Our target was the acyl carrier protein AcpXL from Alphaproteobacteria: MRSAHKFKVYDFTETVPGDSDTPAREQVVAEIVQRLEPFRVDSRPVVGATVITKDLNIDSLAVMDMVMELEDRFDISIPLNDVAEIHTVDELADAVLRKIGGH

We started from this 78-residue minibinder: SIEMLKSIGITLDFAAPVYKEVIEDMEFLNELEKEVAKMKSNKERKKEEEEIARSKRILTTIFSRIKDQLQIIEKQLQ

Backbone model:
Amino acid sequence: MRSAHKFKVYDFTETVPGDSDTPAREQVVAEIVQRLEPFRVDSRPVVGATVITKDLNIDSLAVMDMVMELEDRFDISIPLNDVAEIHTVDELADAVLRKIGGH
Amino acid sequence: SIEMLKSIGITLDFAAPVYKEVIEDMEFLNELEKEVAKMKSNKERKKEEEEIARSKRILTTIFSRIKDQLQIIEKQLQ
């Protein structure tokens, strides 16, 4: 049912003085894409416009599991009613970025 | 308002299959636990039991989020 899809994802947490503390949107998208790779159905890449439950072999429970992993990764909380309205990778990335920003 | 009712409906549409899957997966893990208990190697059996327990904790956490959201919805409808 659940399998360890984790591959060691290098993550540069080294702080550079004077830089923004908010991760780049591209970094957030990349981390989402990596977590979705095991669910890819065909050779098409997982991209921002990918519709998570429609274009991938992933169910709603696995989506919740991934969301919890992202919450832990970025130290955020995404309410269930927000998750329910997210359909694409881009939408999930936007929700993550909004919660990192405290809004 | 109409917008609040629509948002509640979208949330329930998402939560219902998650709840069903949590129930089904918990039942599967209970059956798997019976098969793992029959393993002859203590080391392998213990490893598999720990993985089942981890999976159950994940399912319980997701169930708790659904329960919390249902309580929020109940309050909104008062």

The site was largely helical, with the target's nonpolar L61, M64, M68 and L80 alongside its acidic D59 and E71. The binder's first helix laid F14, V18 and E21 across it, while the second supplied L59, I62 and R65, the last in a salt bridge to target E71. All structures and binding changes here were computed, and none was checked by experiment. Every mutation was in the binder.

The first mutant combined V to Y at position 18 with I to F at position 62, and was predicted to bind far more loosely than the starting design, our current lead. Both original residues had rested on target L61 and M64, and no reliable pose remained. The rings may have crowded that patch, but neither could be blamed alone.

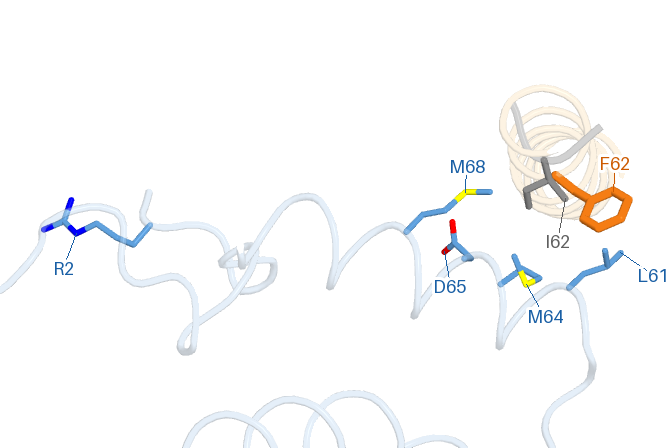
I to F at position 62 near target L61, M64 and M68, with the old side chain gray, the new one orange and target residues blue. Each close-up shows one of several predicted models, with close polar atoms joined by dashes; the description keeps to bonds found in a majority of the models.

After L to W at position 59, predicted affinity fell sharply. This second-helix leucine had leaned on target L61, whereas the mutant could not be placed with confidence. Perhaps tryptophan needed more room than there was.

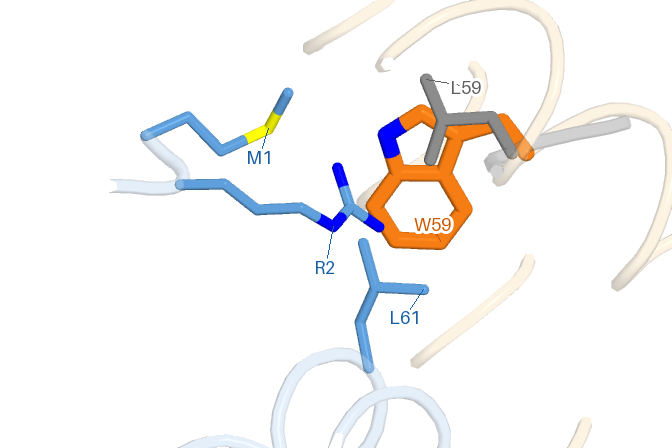
L to W at position 59, overlaid on the earlier pose, with target M1, R2 and L61.

With L to W at position 29, binding was expected to be much looser than the current lead's. L29, in the first helix, had touched target M1. The mutant had no dependable pose, so excess bulk was only a possible explanation.

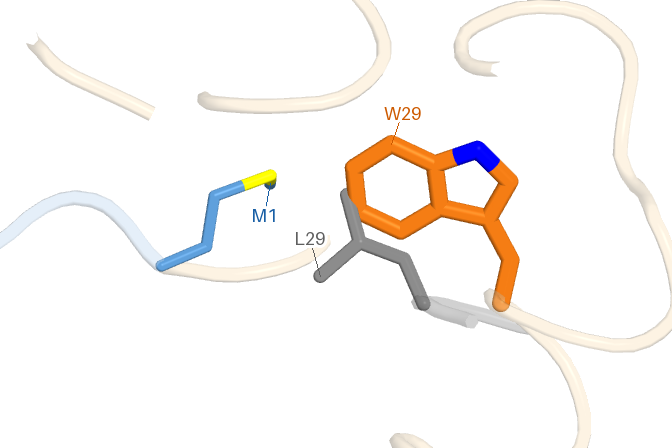
L to W at position 29, overlaid on the earlier pose, with target M1.

When V to F at position 22 went in, the current lead remained by far the better predicted binder. This first-helix valine had only grazed target L61, yet phenylalanine left no convincing complex. A light contact, it seemed, did not imply space for a ring.

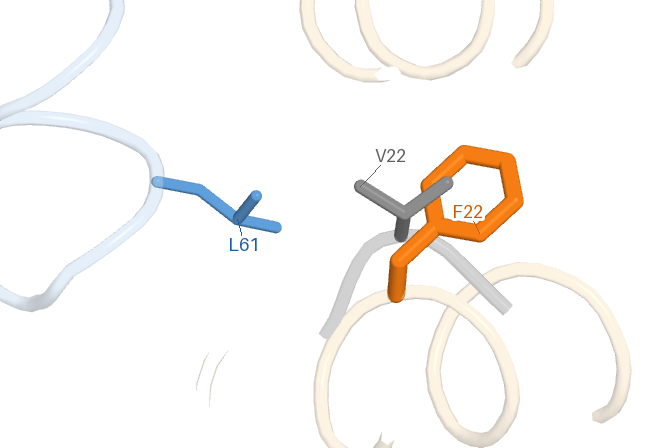
V to F at position 22 beside target L61.

V to T at position 18 greatly underperformed the current lead in predicted binding. Valine had sat against target S60, L61 and M64; with threonine, the pose became uncertain. The two have nearly the same shape, which pointed to the cost of burying a hydroxyl in place of a methyl.

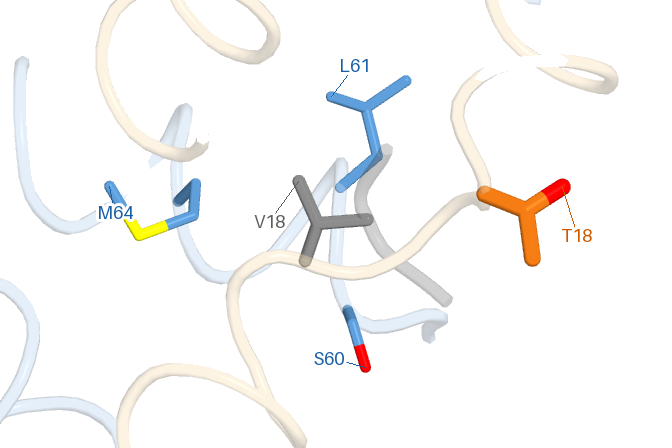
V to T at position 18, overlaid on the earlier pose, with target S60, L61 and M64.

The model suggested that V to T at position 18, together with Q to E at position 69, left affinity far lower. Binder Q69 had met target L80, and again no trustworthy pose emerged. Threonine alone had already done comparable harm, so this said little about glutamate.

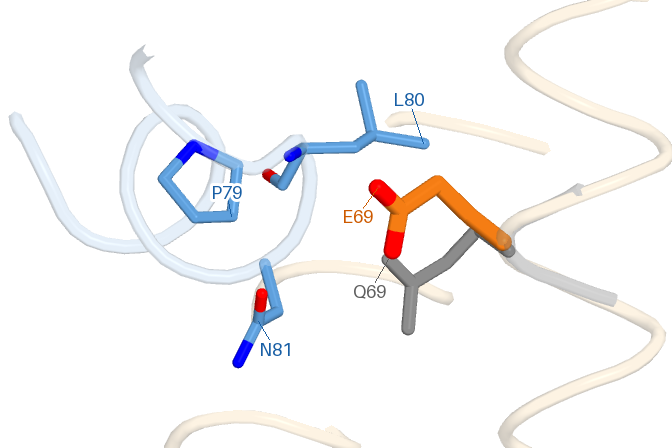
Q to E at position 69, overlaid on the earlier pose, with target P79, L80 and N81.

Next came A to L at position 15, and the result was a far tighter predicted binder. Alanine had scarcely reached target L80 from the first helix, while leucine packed against it, plausibly burying more nonpolar surface. Binder P17 gained target S60 and binder R65 gained L80, although binder F14 lost L80 and V18 lost target M64. This mutant became the current lead.

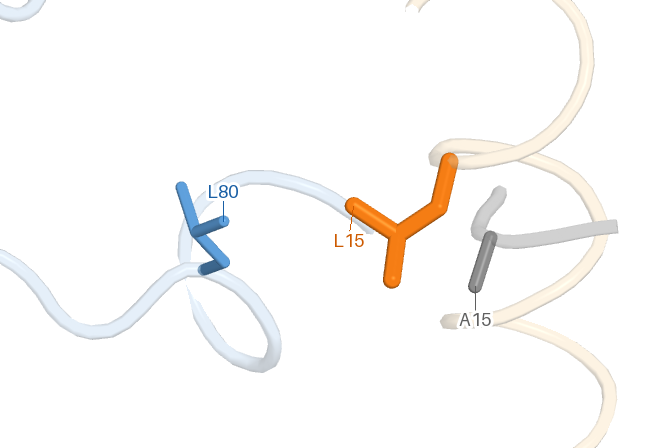
A to L at position 15 beside target L80.

After V to A at position 22, computed affinity improved. Where valine had only brushed target L61, the smaller alanine nestled against it. Binder V18 regained target M64, and binder D25 picked up L61 as I62 lost it. Taken with the phenylalanine result, this suggested that a small side chain let the helix settle closer. The alanine was carried forward.

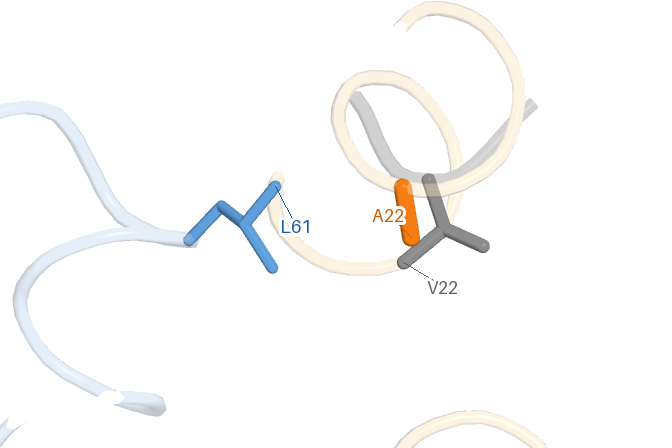
V to A at position 22 beside target L61.

With F to L at position 28, expected binding was about level with the current lead. The first-helix phenylalanine had lain against target R2, and leucine made no lasting contact. That interaction apparently contributed little, and the mutation was not kept.

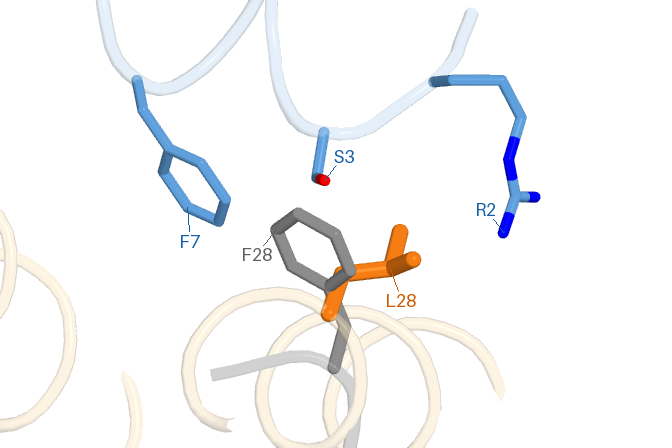
F to L at position 28 near target R2, S3 and F7.

When L to Q at position 15 and D to L at position 25 went in together, the current lead stayed far ahead in predicted binding. Binder L15 had covered target L80, and D25 had met target F7 and L61. No reliable pose survived. Making the first position polar or the second nonpolar could each have been responsible.

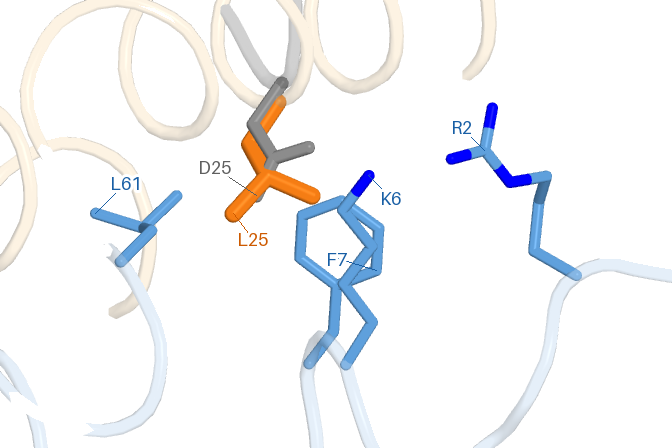
D to L at position 25, overlaid on the earlier pose, with target R2, K6, F7 and L61.

R to L at position 54 roughly matched the current lead in modelled binding. The second-helix arginine had held no steady contact, and leucine merely skimmed target V9, presumably too lightly to matter. Arginine stayed.

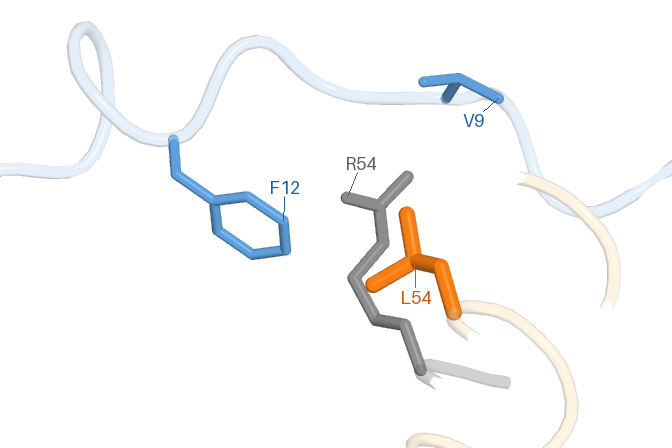
R to L at position 54 near target V9 and F12.

The model suggested that I to Y at position 58 lowered affinity. Isoleucine had hardly touched target D65 and M68; tyrosine packed against both and hydrogen-bonded to D65, while binder S7 gained a hydrogen bond to target E85. But binder D25 and L59 lost target L61, and binder T61 lost M68. The lost packing may have outweighed the new bonds.

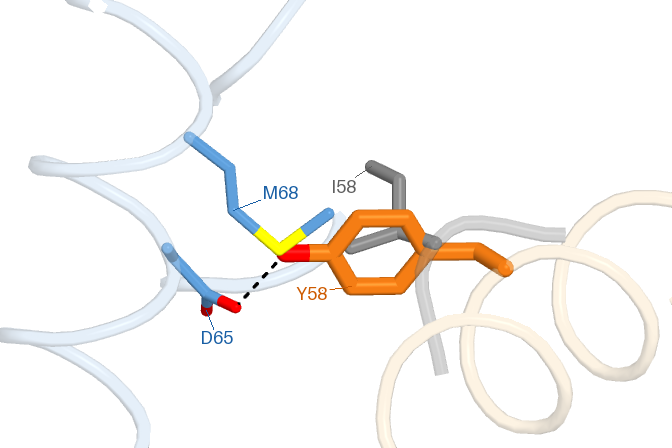
I to Y at position 58 beside target D65 and M68.

Then it was V to L at position 18, giving a binder predicted to hold about as tightly as the current lead. Leucine kept target S60 and M64 and added L61. The second helix gained contacts with target H5 and F7, but binder F14, P17 and E21 each lost some packing. The trade appeared even, and valine stayed.

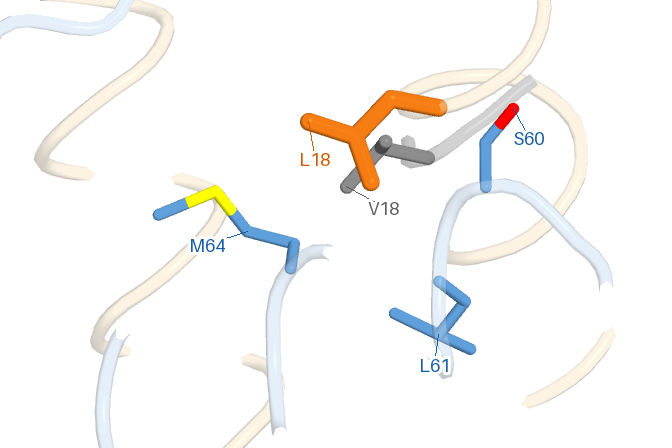
V to L at position 18 among target S60, L61 and M64.

After D to E at position 25 and R to K at position 57, predicted affinity improved. Glutamate, one methylene longer, kept aspartate's contacts with target F7 and L61, formed a salt bridge to target R2, and lay against target H5, hydrogen-bonding to its backbone. Binder S55 and I58 also gained F7, and F28 gained target A4. Position 57 made no steady contact either way, so glutamate was the likelier contributor, though it was never tested alone. Both mutations entered the current lead.

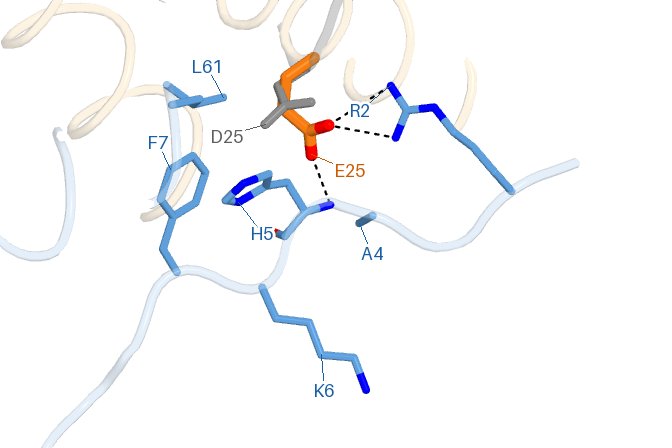
D to E at position 25 near target R2, H5, F7 and L61.

With I to M at position 62 and R to Y at position 65, binding was expected to be far looser. Methionine kept target M64 and M68 and added L61 and D65. Tyrosine rested on target M64, M68 and L80, but lacked arginine's salt bridge to target E71 and its hydrogen bond to the target's I78 backbone. Extra packing perhaps could not replace those polar links, although the mutations were not separated.

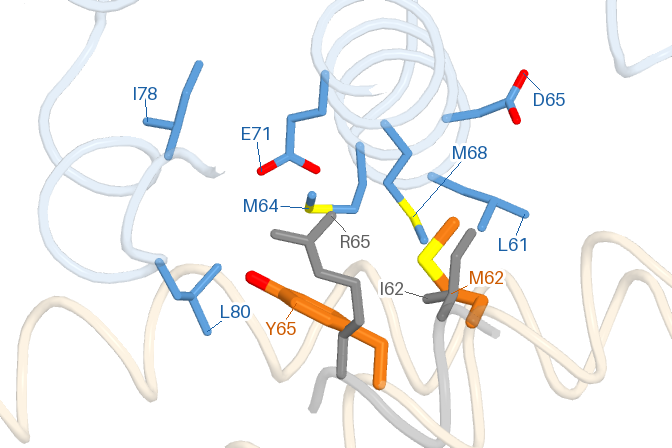
I to M at position 62 and R to Y at position 65, with target M64, M68, E71, I78 and L80.

When V to Q at position 18 went in, the current lead remained much the stronger predicted binder. Valine's contacts with target S60 and M64 vanished and the pose shifted, taking binder I10 off target A84 and E85, and binder F14 off M64. As with threonine, a polar group seemed unwelcome here.

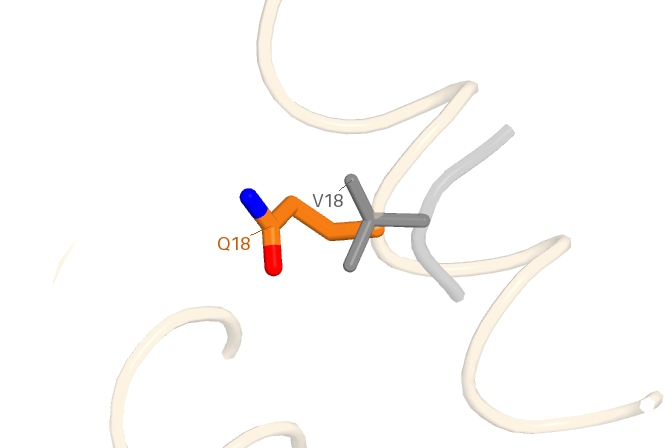
V to Q at position 18, with the old binder overlaid on the new pose.

E to D at position 31 stood about even with the current lead in computed binding. Neither acid held on to the target from this first-helix position, so shortening it probably changed little. Glutamate was retained.

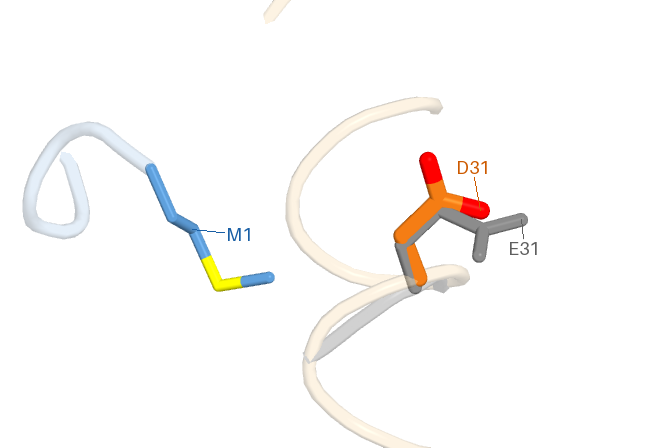
E to D at position 31, with target M1.

The model suggested that E to Q at position 21 left affinity about where it was. Glutamine preserved the packing against target D59, S60 and L61, and the hydrogen bonds to the S60 and L61 backbone. It also removed a negative charge near D59, and the contacts did not clearly explain why that brought no gain. The current lead stood.

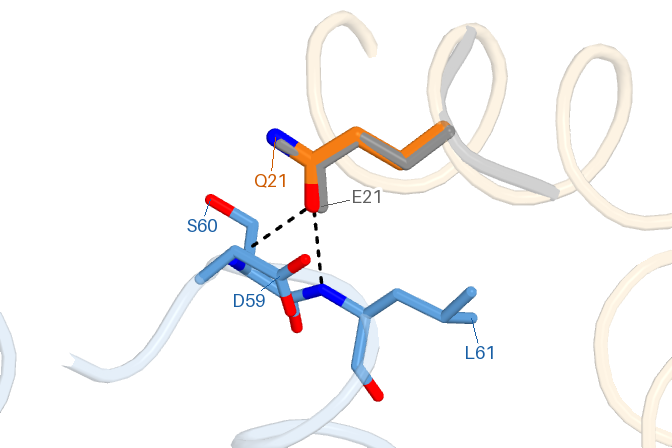
E to Q at position 21 beside target D59, S60 and L61.

The best design overall carried A to L at position 15, V to A at position 22, D to E at position 25 and R to K at position 57, and was predicted to bind far better than the start.

Its sequence was: SIEMLKSIGITLDFLAPVYKEAIEEMEFLNELEKEVAKMKSNKERKKEEEEIARSKKILTTIFSRIKDQLQIIEKQLQ

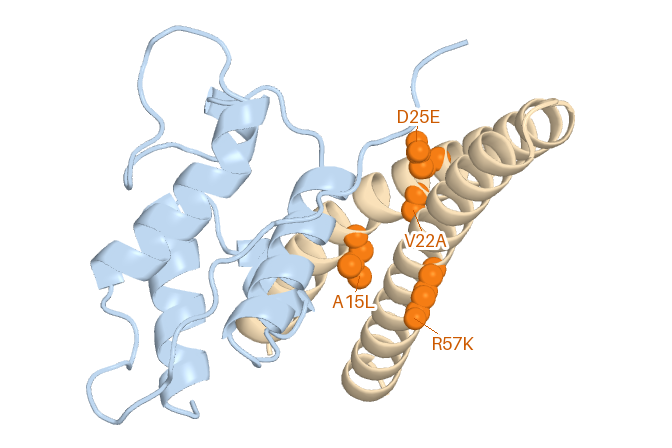
The final complex, with the target pale blue, the binder pale orange and side chains that differ from the start as orange spheres.

So what did this target want? On the binder's first helix, the predictions favored leucine at 15 to cover target L80, a nonpolar valine or leucine at 18, and a small alanine at 22 against target L61. Glutamate at 25, tested alongside lysine at 57, reached target R2, while either glutamate or glutamine served at 21. On the second helix, they favored keeping L59 and I62 on the target's nonpolar patch and R65 paired with target E71, though the last two were changed only in double mutants.

They argued against polar side chains at binder position 18, and against bulky aromatics at 22, 29, 58 and 59. Positions 28, 31 and 54 tolerated the mutations tried. Above all, the predictions favored side chains sized to their place, since added contacts did not always make up for the ones displaced.